# A nanobody against a thioredoxin family protein

The surface covered by the binder, a nanobody (VHH), consisted mainly of loops on a thioredoxin family protein. It presented a tryptophan, a neighbouring aspartate and stretches of backbone open to hydrogen bonding.

Target sequence: MIQVTNAEQYSTPLQTNPKVVVLFTAVWCGPCKLITPEFKRLSTAPENSTIAFAAIDVDQVPAVSEKAGIRAMPTFQTYFGGDKKGELLGADPQNLRRLVNELAGV

Starting binder sequence: EVQLVESGGGLVQPGGSLRLSCAASGVTFRNVLMGWFRQAPGKGREFVATHEIVDGIGRTNYADSVKGRFTISRDNAGNSVYLQMNSLRAEDTAVYYCLFVYTLPGSPYFMIRYWGQGTQVTVSS

Here is the predicted structure of the unmutated complex.
Amino acid sequence: MIQVTNAEQYSTPLQTNPKVVVLFTAVWCGPCKLITPEFKRLSTAPENSTIAFAAIDVDQVPAVSEKAGIRAMPTFQTYFGGDKKGELLGADPQNLRRLVNELAGV
Amino acid sequence: EVQLVESGGGLVQPGGSLRLSCAASGVTFRNVLMGWFRQAPGKGREFVATHEIVDGIGRTNYADSVKGRFTISRDNAGNSVYLQMNSLRAEDTAVYYCLFVYTLPGSPYFMIRYWGQGTQVTVSS
Repeated sequence: MIQVTNAEQYSTPLQTNPKVVVLFTAVWCGPCKLITPEFKRLSTAPENSTIAFAAIDVDQVPAVSEKAGIRAMPTFQTYFGGDKKGELLGADPQNLRRLVNELAGV
Repeated sequence: EVQLVESGGGLVQPGGSLRLSCAASGVTFRNVLMGWFRQAPGKGREFVATHEIVDGIGRTNYADSVKGRFTISRDNAGNSVYLQMNSLRAEDTAVYYCLFVYTLPGSPYFMIRYWGQGTQVTVSS
């Protein structure tokens, strides 16, 4: 799992990986803390080995979250070939698994 | 639409004090976290302090670097948060941003955030 601390660490995975899932999170965000263990579990699951998982702290790299239009946390976005495929708002493990499974099947 | 107006920044000598204020408009405060982050040149935004009200119970958190020197408070009747900064040091020099966070009723699984425009604090002899 990639920890994004600058704009290059956000853009590079999108350019070099066909499948990317991004978690937008914040240190003050209680729901983010609840869902992060599931995001980490999905990132290490063998069925998702073709997917790059990245996490970004929206306060540490505000230009990235602003460009992505992120105002709610947690937000998950999926990308295929650099193009946004999907988005999930909120700490919802079942829909997160569905979002990741949908990306895996493309 | 939430609007945040920050004030109270300025130039101060080491050991001095400043009080920052942030007024929010356009939302209710129920289940709202307010707080302060700061950004020094060449660094990302750094957590300073938060004041959260959950079901009428206030909780505060501070970065270790400011504990004992900074105090966050809120106007319960108004939409304002304050940061009392005492014993200021050169490393406290930064742009201070007001943070405003809320949840939608019935939607406890995500939070929505707004930033202020920032107020400059400069600690220099």

All structures and binding outcomes were computed, and none was measured. Residues are numbered sequentially along each chain, without an antibody numbering scheme.

In the starting model, target W28 was surrounded by binder framework residue F37 and by L99, V101, M111 and R113 of CDR3, the third antigen-binding loop. Binder F37, R113 and W115 met target D59, while binder Y109 and F110 lay against target G90. Each step made one change to the best design so far, called the incumbent.

## CDR3 beside target W28

Binding after R113K was predicted to be weaker. Binder R113 had rested against target W28, V58 and M73 and formed a salt bridge with D59, whereas the lysine variant could not be placed reliably on the target. Lysine keeps the charge but lacks the flat guanidinium group of arginine, which suggested that a positive charge alone was insufficient here. The incumbent was retained.

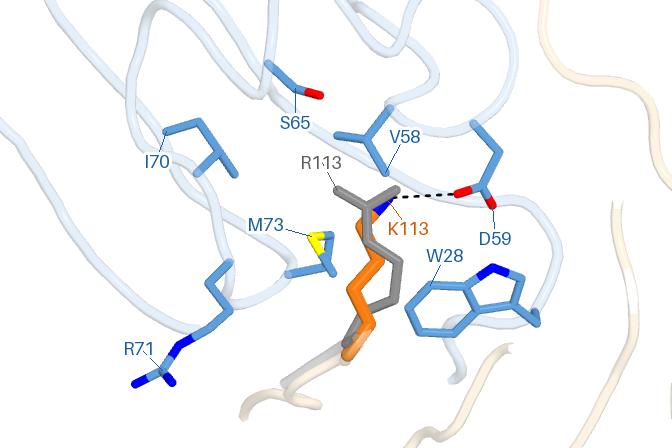
Binder change R113K, with the old side chain in gray, the new one in orange and target residues, including W28, V58, D59 and M73, in blue. Here and below, any dashes link polar atoms that lie close in one sampled model; some don't hold up in repeat predictions, and the text doesn't count them.

V101L impaired predicted binding and was set aside. Binder V101 had packed against target W28, and with leucine the complex had no dependable model. Both side chains are hydrophobic, but leucine is longer and branches farther from the backbone, so it may have fitted poorly beside the indole ring.

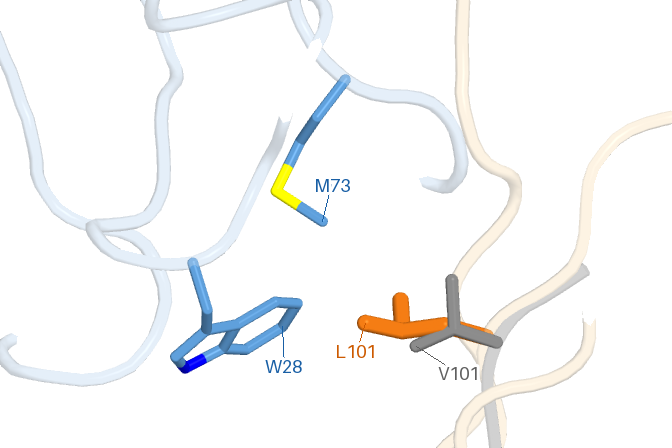
Binder change V101L, shown with target W28 and M73.

## CDR3 along target L89 to A91

For Y109D, the predicted outcome was a gain of affinity, and the variant became the incumbent. Like the tyrosine before it, binder D109 lay against target G90 and A91 and made a backbone-to-backbone hydrogen bond with A91. Such a bond needs no particular side chain, which may be why the ring was dispensable. The unchanged contacts did not explain the gain itself.

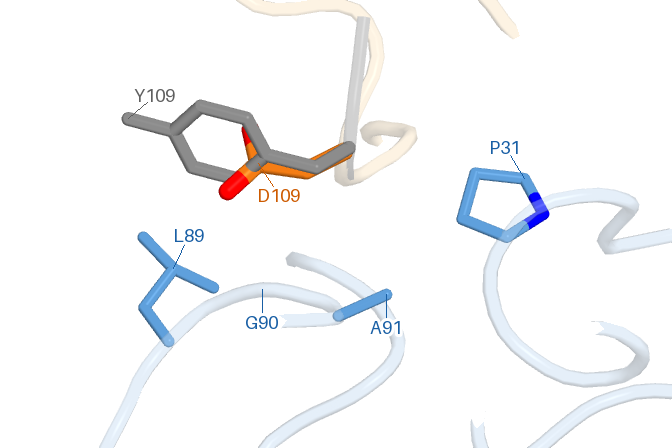
Binder change Y109D, shown with target P31, L89, G90 and A91.

The binder was next changed by F110N, and a large impairment of modelled binding followed. In the incumbent, binder F110 covered target L89 and G90, but the asparagine variant had no well-defined placement. A small polar amide was probably a poor substitute for a phenyl ring against the leucine side chain. F110 was kept.

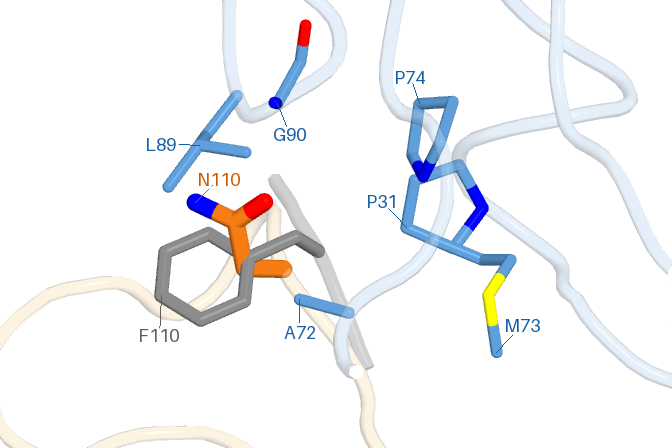
Binder change F110N, shown with target residues including A72, P74, L89 and G90.

The computed binding outcome for D109N, compared with the incumbent, was a wash. Binder N109 preserved the packing against target G90 and A91 and the backbone hydrogen bond with A91, while binder I112 gained contact with target R71. Because the neutral amide did about as well as the acid, negative charge was unlikely to explain the earlier advantage over tyrosine. D109 was carried forward.

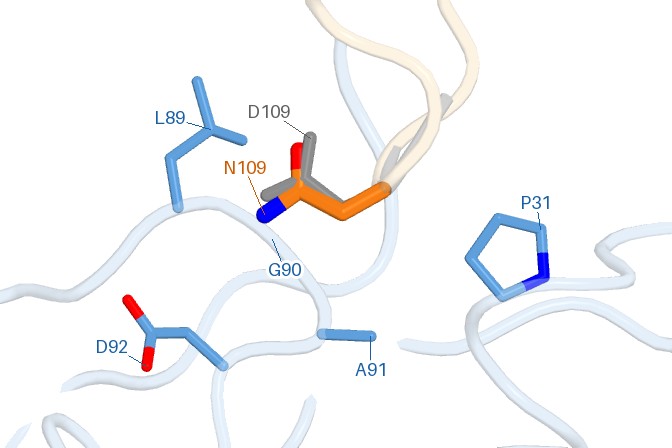
Binder change D109N, shown with target P31 and L89 through D92.

## CDR1 at the edge of target W28

Predicted binding after L33F was much weaker, and the change was discarded. Binder L33, in CDR1, had only grazed target W28, yet phenylalanine left no reliable bound arrangement. The larger ring may have crowded the tryptophan or the neighbouring binder residues.

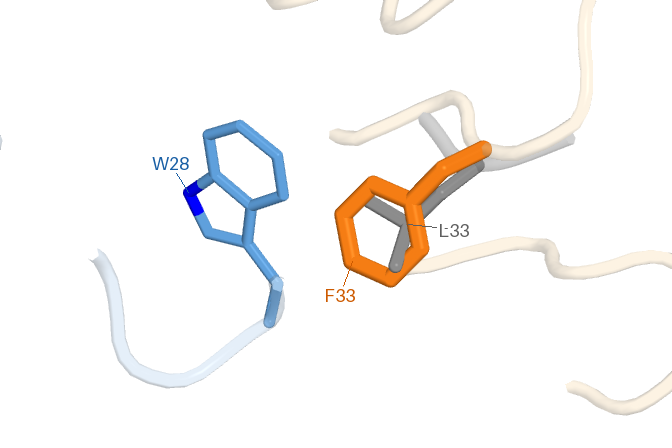
Binder change L33F, shown with target W28.

L33T, at the same position, also sharply impaired predicted binding. Threonine is smaller than leucine, more polar and branched next to the backbone, and this variant could not be positioned with confidence either. The faint original contact with target W28 did not account for two such large losses. One possibility was that leucine supported the shape of the binder's own surface, and it remained in the incumbent.

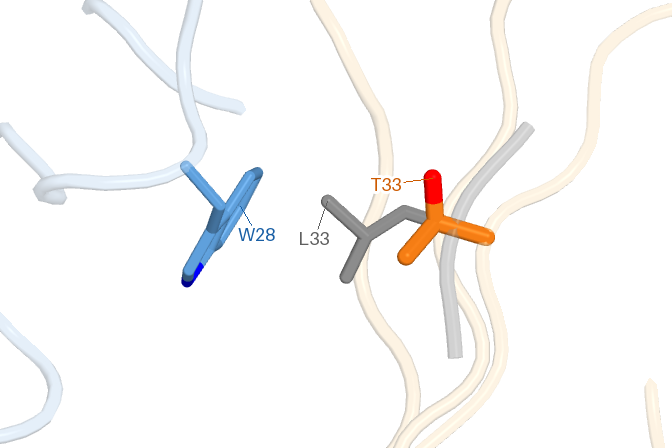
Binder change L33T, shown with target W28.

## CDR3 across target W28 and I70 to M73

For I112E, the predicted outcome was a large loss of affinity. Binder I112 had made only glancing contact with target R71 and A72, and the glutamate variant yielded no trustworthy complex. A nearby arginine was thus no guarantee that an acid would help. Isoleucine favours an extended backbone and may have steadied this part of CDR3, although its contacts left the cause open. I112 stayed.

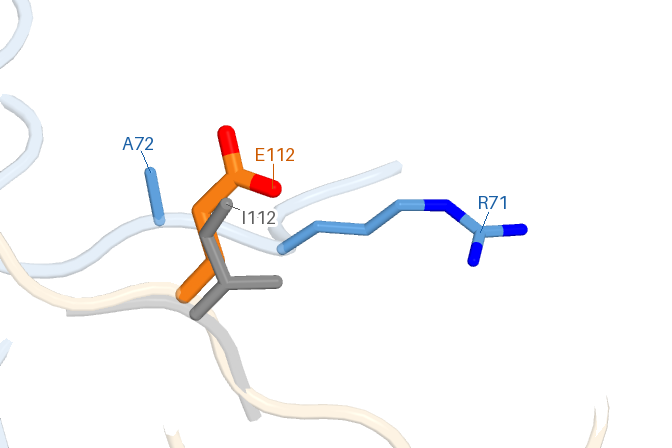
Binder change I112E, shown with target R71 and A72.

The binder was then changed by V101N, which impaired computed binding. The packing of binder V101 against target W28 gave way to a hydrogen bond with the W28 backbone, and binder F110 lost contact with target G90. The new bond apparently did not repay the lost nonpolar contact and the cost of taking an amide out of water. Valine was retained.

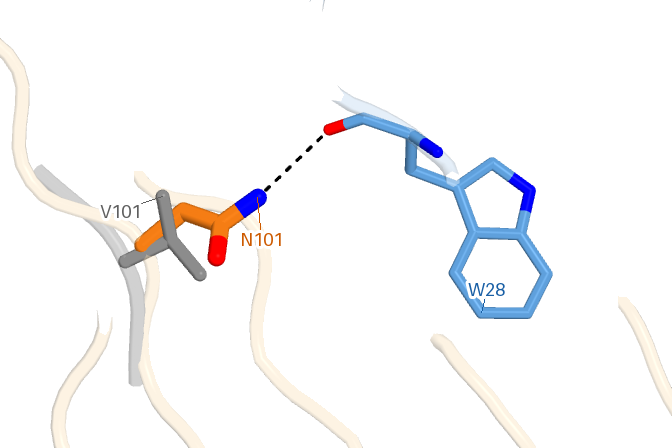
Binder change V101N, shown with target W28.

The predicted binding outcome for R113F, relative to the incumbent, was a gain, and the change was adopted. Binder F113 gave up the salt bridge with target D59 but kept the packing against W28, V58 and M73, as well as the incumbent's backbone hydrogen bond with R71. It also packed against target I70, R71 and A72. Elsewhere, binder framework residue R45 gained a backbone hydrogen bond with target D59, while binder F110, M111 and W115 lost their respective contacts with target G90, W28 and D59. The net gain suggested that a broad aromatic ring suited this largely nonpolar site better than a charged side chain.

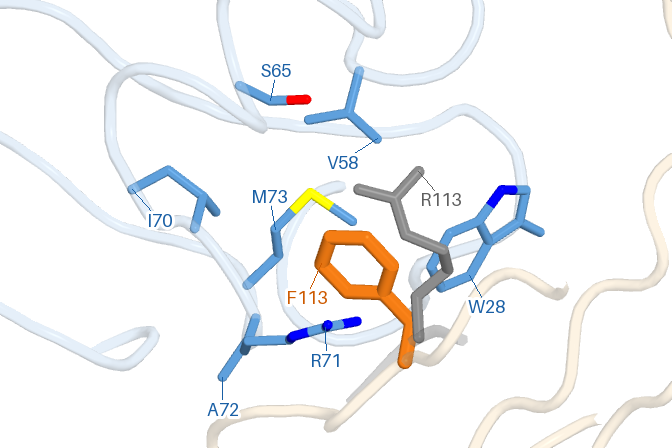
Binder change R113F, shown with target residues including W28, V58 and I70 through M73.

## CDR3 near target L89 and P31

Binding after F110D was predicted to be far weaker. Binder F110 by then packed only against target L89, yet replacing it with aspartate left no credible bound model. Together with F110N, this pointed to a need for nonpolar bulk, since a small polar residue fared badly with or without a charge. The incumbent was unchanged.

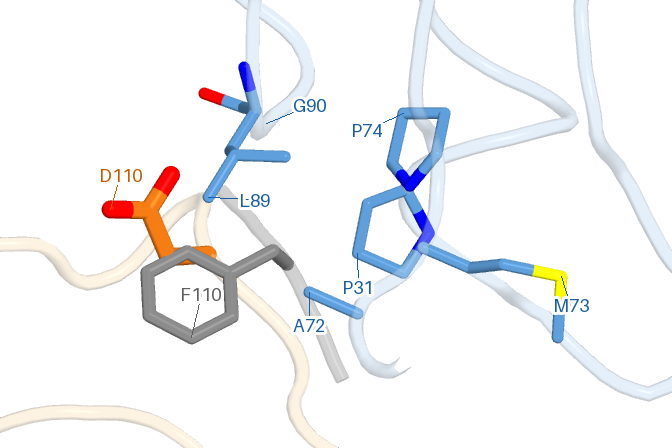
Binder change F110D, shown with target residues including A72, P74, L89 and G90.

P108W did not appreciably move predicted binding. Binder P108 had only brushed target P31, and the much larger tryptophan did no more, while the backbone hydrogen bond between binder R45 and target D59 was lost. The position appeared to lie at the rim of the interface, where added bulk found little to engage. Proline was kept.

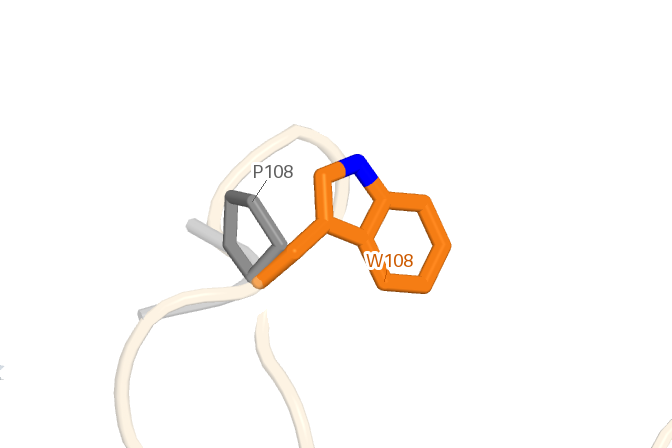
Binder change P108W, with no target residue close enough to be drawn.

For M111V, the predicted outcome was higher affinity, making this variant the incumbent. Binder V111 retained the methionine's packing against target C29 and P31 and its backbone hydrogen bond with M73. Binder F37 also regained contact with target W28. A compact, β-branched residue may have held the backbone in place with less flexibility to lose on binding, although the local contacts did not distinguish the two side chains.

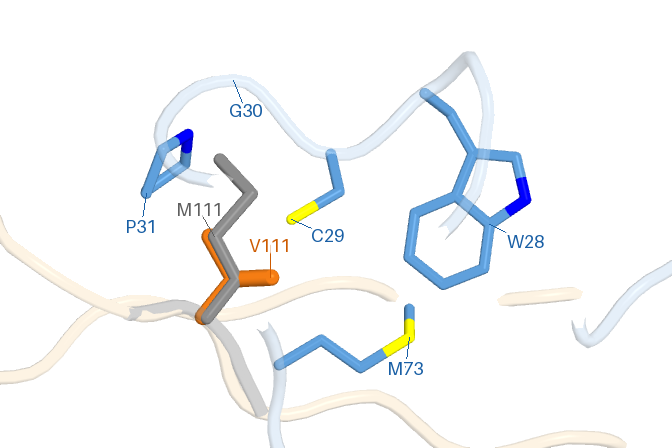
Binder change M111V, shown with target W28, C29, G30, P31 and M73.

## The nonpolar contacts around target W28

The modelled binding outcome for F113A, set against the incumbent, was a loss. Binder A113 still touched target W28 and kept the backbone hydrogen bond with R71, but the ring's packing against I70 through M73 disappeared. Binder Y114 gained contact with target R71, and binder W115 with target W28 and V58. These neighbours seemed to compensate only in part, and F113 was retained.

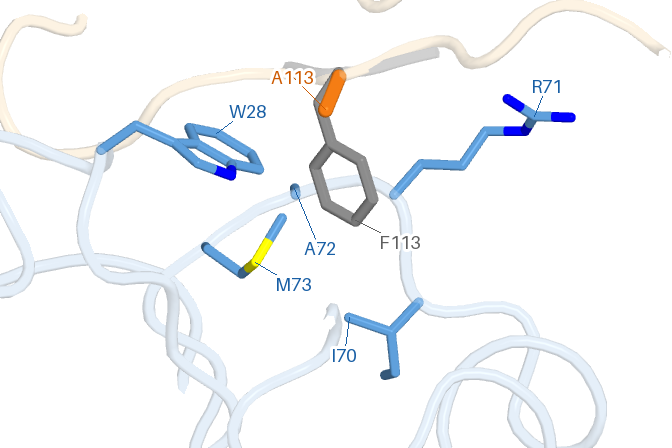
Binder change F113A, shown with target W28 and I70 through M73.

Computed binding after V101I was weaker. Binder I101 still packed against target W28, but binder F37 lost contact with target D59, so the extra carbon may have shifted the surrounding interface. With leucine and asparagine also disfavoured, the position appeared to require both the size and the nonpolar character of valine, which stayed in place.

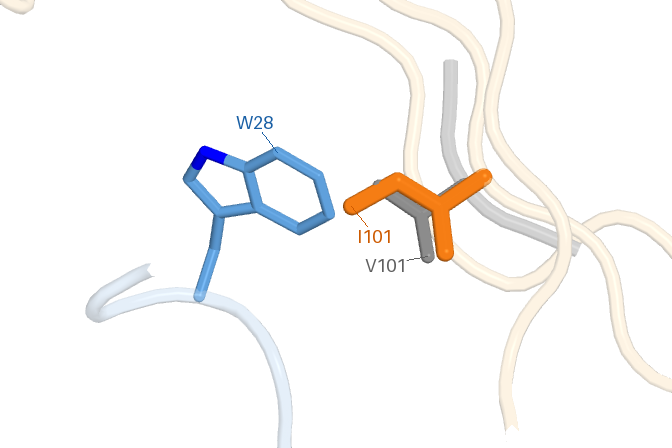
Binder change V101I, shown with target W28.

The binder was changed by F113V, and a large drop in predicted binding followed. Binder V113 kept contact with target W28 and R71, including the backbone hydrogen bond with R71, but no longer reached I70, A72 or M73. Valine fared worse than the smaller alanine, so lost volume could not be the whole explanation. Its branching may have hindered the compensation by neighbours seen with alanine. The change was not adopted.

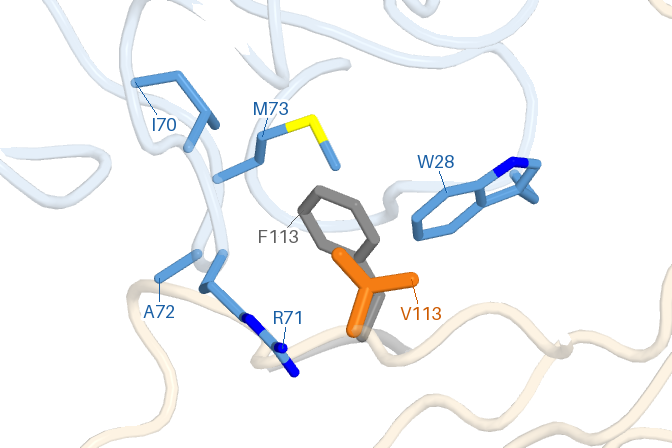
Binder change F113V, shown with target W28 and I70 through M73.

## The interface as a whole

The best design carried Y109D, M111V and R113F. It was predicted to bind far better than the starting nanobody, and its interface was modelled with confidence.

Final binder sequence: EVQLVESGGGLVQPGGSLRLSCAASGVTFRNVLMGWFRQAPGKGREFVATHEIVDGIGRTNYADSVKGRFTISRDNAGNSVYLQMNSLRAEDTAVYYCLFVYTLPGSPDFVIFYWGQGTQVTVSS

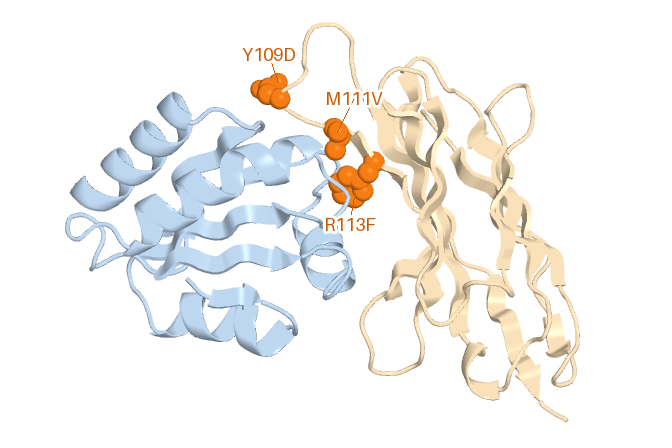
The final complex, with the target in pale blue, the binder in pale orange and the changed side chains D109, V111 and F113 as orange spheres.

The predictions favoured a CDR3 that paired with the target backbone, through hydrogen bonds from binder positions 109, 111 and 113 to target A91, M73 and R71, respectively. Binder F37, L99, V101 and F113 clustered around target W28. Binder R45 added a backbone hydrogen bond with target D59, packing against P62 and a salt bridge with E66. The needs of binder positions 37, 45 and 99 were not tested.

Among the binder side chains tried, the predictions preferred phenylalanine at 113, spanning target W28 and I70 through M73, and at 110, against target L89. They favoured valine at 101 and 111 and either aspartate or asparagine at 109, while 108 accepted proline or tryptophan. They argued against small polar residues at 110, larger or polar residues at 101, and small or positively charged residues at 113. They also favoured keeping binder L33 and I112, where every replacement tried was costly despite their light contact with the target.